# Nanobody substitutions at a helical site on ketopantoate reductase

A lysine, flanked by a glutamate and a tryptophan, sits within a largely helical site on the target, a ketopantoate reductase C-terminal domain-containing protein from Bradyrhizobium. All structures and outcomes here are computed predictions of the interface, not measurements.

Target: HLQPMQSLGFGERAGGLSDRVRAIAETFSAINGANASEHVMQDMWEKWVFLASLAASTSLMRTSVGNILAAPGGKDFLLGILDECSAIAADAGHAPGGPFFQRTRGLLTTEGSPMTASMFRDIKAGLPVEADHVIGDLIVRADAAKIPVPKLRTAYTHLKAYEKQRQA

Starting nanobody: QVQLQESGGGLVQAGGSLRLSCAASGSLFFLYTMGWYRQAPGKLRELVAAISPSGGIEYADSVKGRFTISRDNAKNTVYLQMNSLKAEDTAVYYCNADFEFLGRRENYWGQGTQVTVSS

The predicted pose of the binder on its target:
Amino acid sequence: HLQPMQSLGFGERAGGLSDRVRAIAETFSAINGANASEHVMQDMWEKWVFLASLAASTSLMRTSVGNILAAPGGKDFLLGILDECSAIAADAGHAPGGPFFQRTRGLLTTEGSPMTASMFRDIKAGLPVEADHVIGDLIVRADAAKIPVPKLRTAYTHLKAYEKQRQA
Amino acid sequence: QVQLQESGGGLVQAGGSLRLSCAASGSLFFLYTMGWYRQAPGKLRELVAAISPSGGIEYADSVKGRFTISRDNAKNTVYLQMNSLKAEDTAVYYCNADFEFLGRRENYWGQGTQVTVSS
Repeated sequence: HLQPMQSLGFGERAGGLSDRVRAIAETFSAINGANASEHVMQDMWEKWVFLASLAASTSLMRTSVGNILAAPGGKDFLLGILDECSAIAADAGHAPGGPFFQRTRGLLTTEGSPMTASMFRDIKAGLPVEADHVIGDLIVRADAAKIPVPKLRTAYTHLKAYEKQRQA
Repeated sequence: QVQLQESGGGLVQAGGSLRLSCAASGSLFFLYTMGWYRQAPGKLRELVAAISPSGGIEYADSVKGRFTISRDNAKNTVYLQMNSLKAEDTAVYYCNADFEFLGRRENYWGQGTQVTVSS
């Protein structure tokens, strides 16, 4: 059974997916039928794939999508993170839909794009980041499913090192 | 940040039709649940229709079968086709863009467009 919100177990302060969010999704399903409930979960997974891909890549590289693309190997890196995140979603039964995937791929490969994640902007400001909920929880799922995620893991390690540096 | 601009409102005879449009700024429109809400004088703002990024749709019972919501992610636009309009549909209609993930919520509103249904 898919339980990404409950299995994260975090409260509102931790940026977490809570039993309240799950209860809302279940209530929505009861009112609107199984198709509506499937869309709620699909939407959540697609957002997660996009946000984690952007956050991991731009936070690890400390720059915009466009600058990453201009660097040697940058396109392969960006698309590799997207593929890692997408594989986790697919294992959970919510592979990104074709139109969503093509749009996400397009955004991550737009030359000159100034796009950055809020997580990277938080790092620039010296602020706390939510690495565990966005990226760490994906890695936990990947490990349980034996899905290799070396690029995502490298980004997570970098973010956790930042958190240690910030506390110093 | 998302900016929303509604258009297509106006005066229409009961039984007639209108099509509302809402243009949204930004490259992340495809991640937002888009919605139409309405508010008549002296009443609370109420949901009319919503459409999720993956195509999940919800309608208020009072408009089911008469109104159709759709979105065009390439044009960053959400539409509300309103058929068989009734005097009770008279209200200011607001476009809404909603994003929630991991406790973070972004919620944006347009300035509204007046729909007036004459009997």

Numbering is sequential along each chain, not by an antibody scheme. Substitutions always belong to the binder, and each mutant is built on and compared with the incumbent, the best design so far.

## S52N/F101Y

The S52N/F101Y mutant should bind far less avidly than the starting design. Originally, S52 in CDR2 hydrogen-bonds to target D43, and F101 in CDR3 lies against target M44, W48 and L51. The mutant cannot be placed reliably, so its contacts offer no explanation.

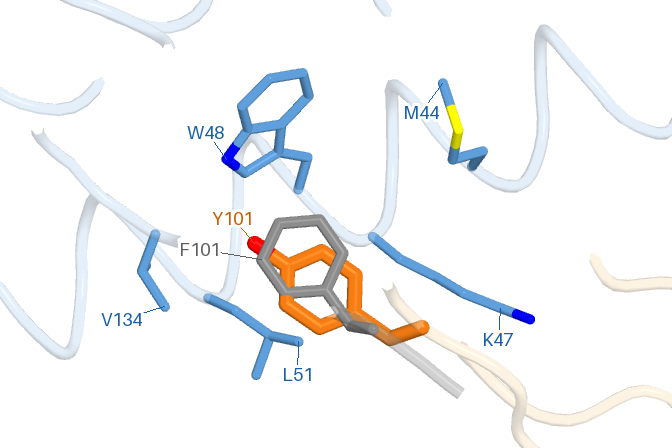
F101Y with target M44, W48 and L51, showing the old side chain in gray, the new in orange and target residues in blue. In every panel, a dashed line is a polar contact in that particular model; a bond that most other predictions lack is treated as absent in the text.

## F99L/G103N

The predicted effect of F99L/G103N on binding is strongly unfavorable. In CDR3, leucine retains F99's contact with target K47 but not L51, perhaps for lack of reach. N103 only grazes target E12, R20 and E130, where glycine had no stable contact.

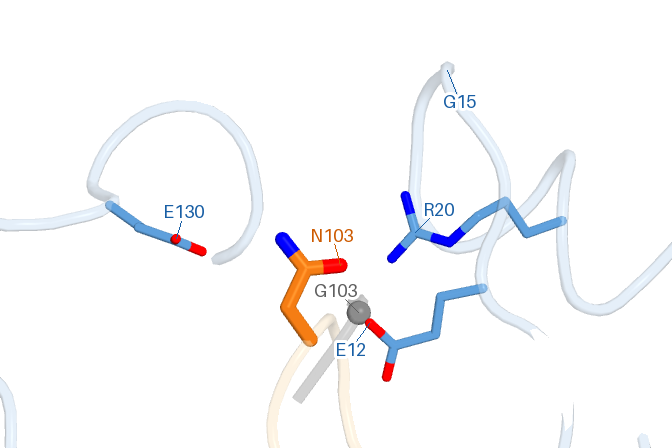
G103N with target E12, R20 and E130.

## S52L/G56P

Following S52L/G56P, the target is expected to be bound much worse. Leucine cannot form S52's hydrogen bond to target D43, and G56's backbone bond to target H39 disappears. Both new residues rest against H39, while binder S54 loses its side-chain bond to H39 and its contact with target Q42.

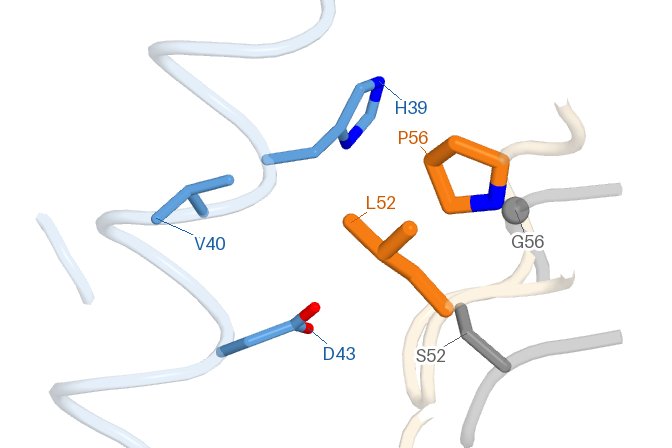
S52L/G56P with target H39 and D43.

## G56A/F99I

Predicted affinity for G56A/F99I falls sharply. The replaced residues meet target H39 (G56) and K47 and L51 (F99). No dependable binding mode emerges, leaving the cause unresolved.

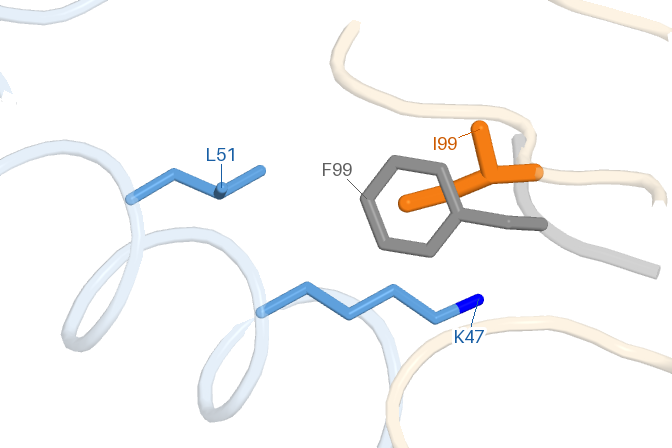
F99I with target K47 and L51.

## L28I/G56S

Versus the incumbent, L28I/G56S is probably a much weaker binder. Isoleucine in CDR1 preserves L28's contact with target F50. S56 touches target H39 without glycine's backbone hydrogen bond, and binder S54 leaves target Q42. Glycine may permit a loop conformation that other residues strain.

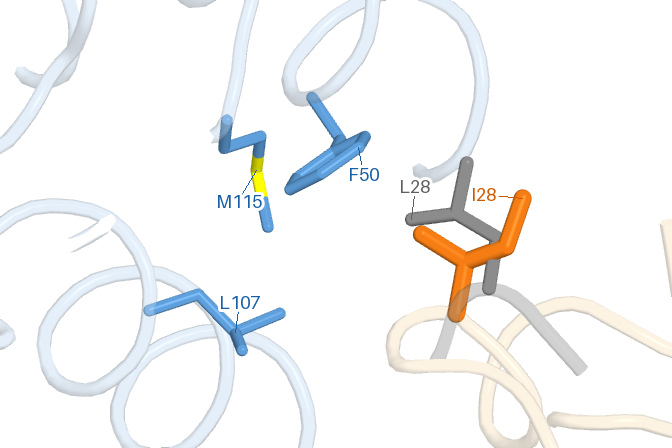
L28I with target F50, L107 and M115.

## S54H/E58L

The S54H/E58L mutant should bind far less avidly than the incumbent. In CDR2, S54 hydrogen-bonds to target H39 and D43 through both backbone and side chain, whereas E58 merely brushes target F28 and N32. Histidine may crowd serine's niche, but the mutant's placement is too uncertain to tell.

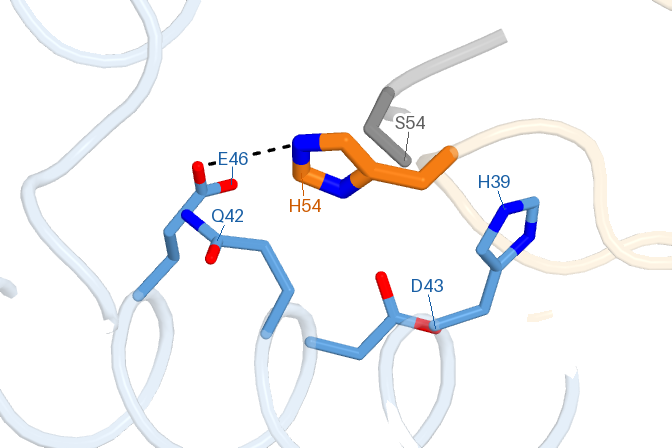
S54H with target H39, Q42 and D43.

## S27Y/F99Y

The computed effect of S27Y/F99Y on binding is strongly unfavorable. S27 in CDR1 only skims target R103, L107 and M115, and F99Y adds a hydroxyl to the ring beside target K47 and L51. No credible complex is available to explain the loss.

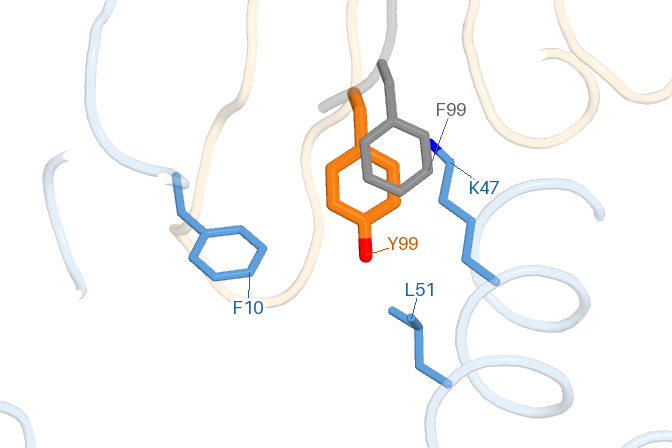
F99Y with target F10, K47 and L51.

## F101G/L102I

With F101G/L102I, the target is predicted to be bound much worse. Glycine gives up F101's contacts with target M44, W48 and L51. Position 102 moves from target L17, H133 and V134 to W48, and binder F30 loses target F50. Reduced hydrophobic burial is a plausible cause.

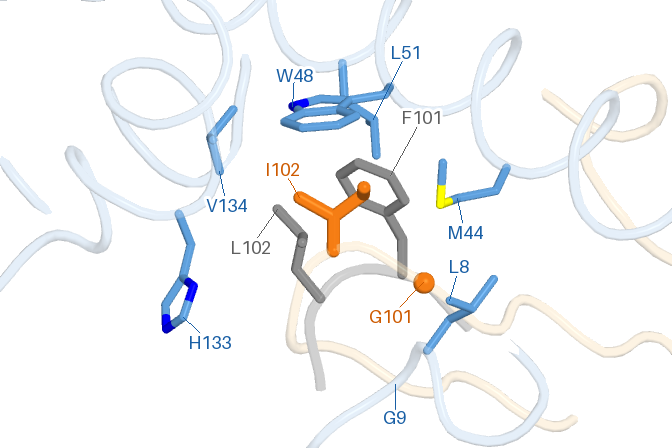
F101G/L102I with target M44, W48, L51, H133 and V134, the old binder overlaid on the new pose.

## F101K/R104S

Predicted affinity for F101K/R104S drops steeply. K101 makes only glancing contact with target L51, suggesting that a charge suits this nonpolar patch poorly. Neither residue at CDR3 position 104 engages the target steadily. As the binder moves, its F30 loses target F50 and its L31 loses target K47.

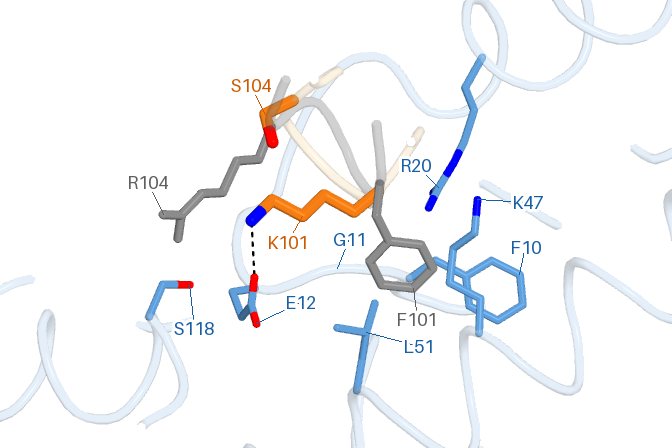
F101K/R104S with target K47, L51 and S118.

## F30Y/F101L

Versus the incumbent, F30Y/F101L is probably the stronger binder, and it becomes the new incumbent. In CDR1, tyrosine keeps F30's contacts with target F100, R103 and L107, gives up F50, and hydrogen-bonds to T104, a natural partner for its hydroxyl. L101 stays against target W48 and L51 and exchanges M44 for K47 in a shifted pose. Position 101 thus appears to need hydrophobic bulk but not a ring, although neither substitution can be credited alone.

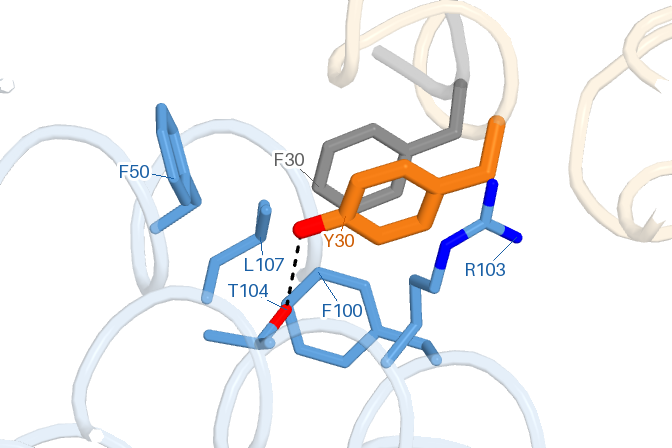
F30Y with target F100, R103, T104 and L107.

## L28M/F99M

The L28M/F99M mutant should bind far less avidly than the incumbent. M28 still meets target F50 and M99 still meets target K47, as their predecessors do. The binder repositions, but the contacts do not account for the loss.

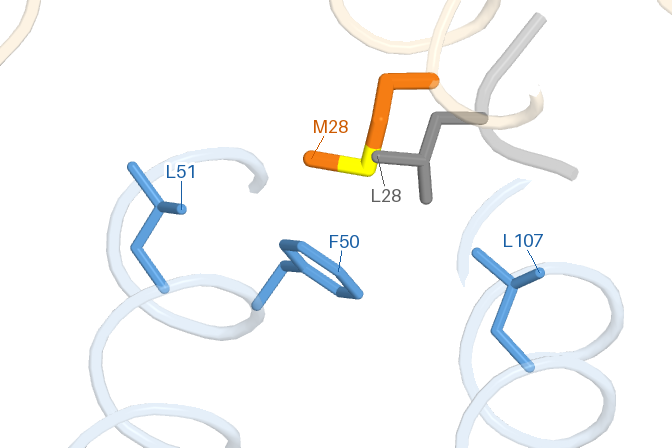
L28M with target F50, L51 and L107.

## L31V/P53N

The predicted effect of L31V/P53N on binding is favorable, and both substitutions are carried forward. V31 in CDR1 retains leucine's contacts with target F50 and F100. In CDR2, P53 simply rests against target D43. Asparagine, whose amide both donates and accepts, hydrogen-bonds to target E46, K47 and the D43 backbone, and also touches target F100.

In the adjusted pose, binder T33 bonds to target K47 and binder F99 reaches target F50. Binder S54 loses its bonds to target H39, and binder E100 its backbone bond to K47. The new polar network plausibly outweighs these losses, though valine's share is unknown.

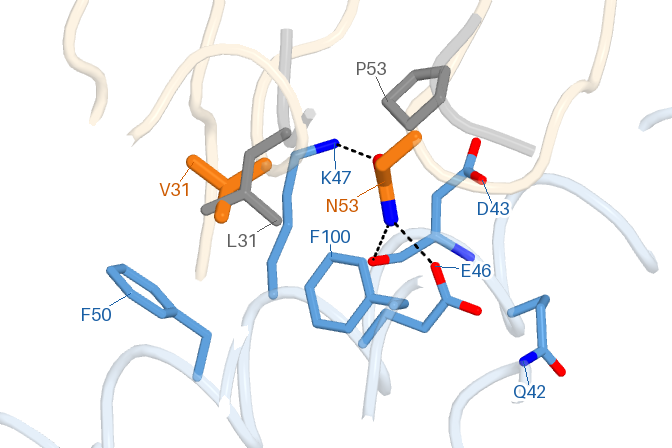
L31V/P53N with target D43, E46, K47, F50 and F100.

## E58V/E100L

Following E58V/E100L, the target should be bound about as well as by the incumbent, which is retained. V58 drops the glutamate's marginal contacts with target F28 and A36, CDR3 position 100 trades target P4 for M5, and binder G56 regains its backbone bond to target H39. Both glutamates appear peripheral.

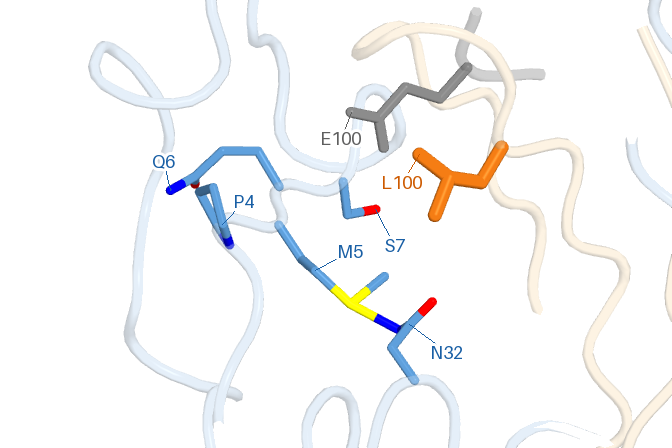
E100L with target P4 and M5.

## S54A/L102V

Predicted affinity for S54A/L102V goes down sharply. Alanine keeps the backbone bond to target D43 but lacks serine's hydroxyl bond. The shorter V102 touches target H133 but no longer W48 or V134. A new bond from binder R104 to target S118 apparently fails to compensate.

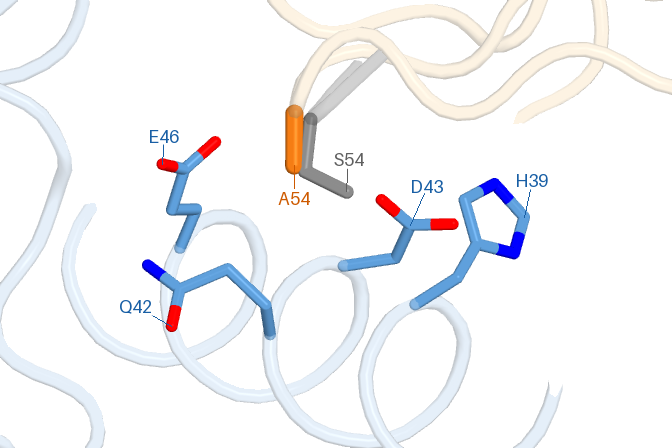
S54A with target Q42 and D43.

## S54N/F99V

Versus the incumbent, S54N/F99V is probably a much weaker binder. It replaces the serine bonded to target D43 and the ring lying against target K47 and F50. No trustworthy pose results, so the cause stays open.

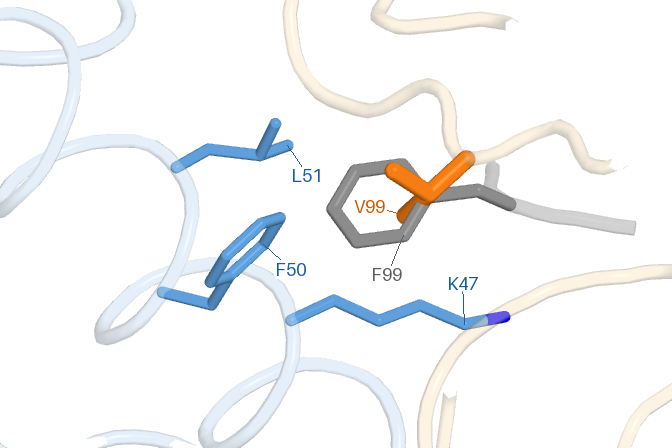
F99V with target K47, F50 and L51.

## Y30F/N53P

The Y30F/N53P mutant, a double reversion, should bind far less avidly than the incumbent. Position 30 loses its hydrogen bonds to target T104, and position 53 its bonds to target D43, E46 and K47. Binder T33 also releases K47, and binder V31 and F99 leave target F50. The earlier bonds from binder S54 to H39 and binder E100 to K47 return, but apparently cannot compensate. This supports Y30 and N53 as a pair without separating them.

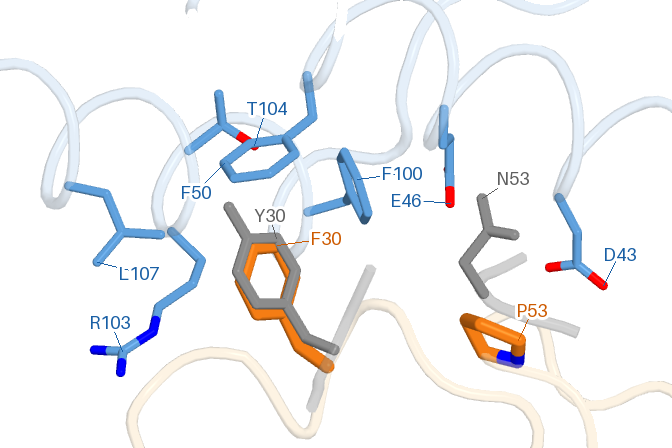
Y30F/N53P with target D43, E46, F100 and T104.

## Resulting design and site preferences

The best design carries F30Y/L31V/P53N/F101L. It is predicted to bind far better than the start, with a confidently modelled interface.

Sequence: QVQLQESGGGLVQAGGSLRLSCAASGSLFYVYTMGWYRQAPGKLRELVAAISNSGGIEYADSVKGRFTISRDNAKNTVYLQMNSLKAEDTAVYYCNADFELLGRRENYWGQGTQVTVSS

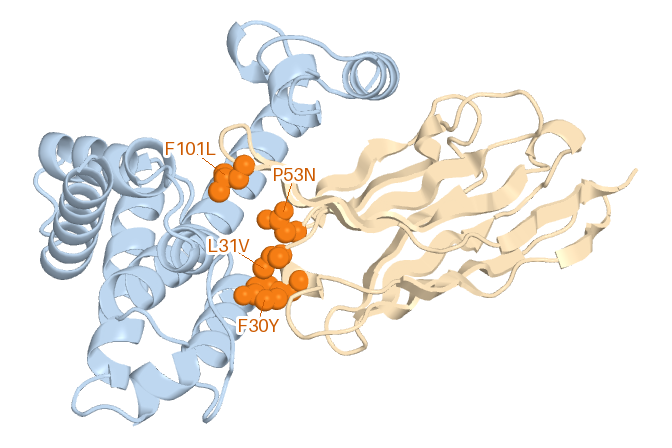
The final complex, with the target pale blue, the binder pale orange and side chains that differ from the start as orange spheres.

The predictions favor compact hydrogen-bonding side chains facing target D43, E46 and K47: binder T33, S52, N53 and S54. They also favor tyrosine at binder position 30, with its ring against target F100, R103 and L107 and its hydroxyl at T104.

Hydrophobic residues carry most of the remaining interface. Binder L28, V31 and F99 cover target F50, binder L101 lies against target M44, K47, W48 and L51, and binder L102 reaches target W48, H133 and V134. Binder positions 58 and 100 appear tolerant.

The predictions disfavor glycine, lysine or tyrosine at binder position 101, beta-branched residues at 102, and every tested replacement of binder L28, S52, S54, G56 or F99. Because all substitutions come in pairs, each single-position preference remains an inference.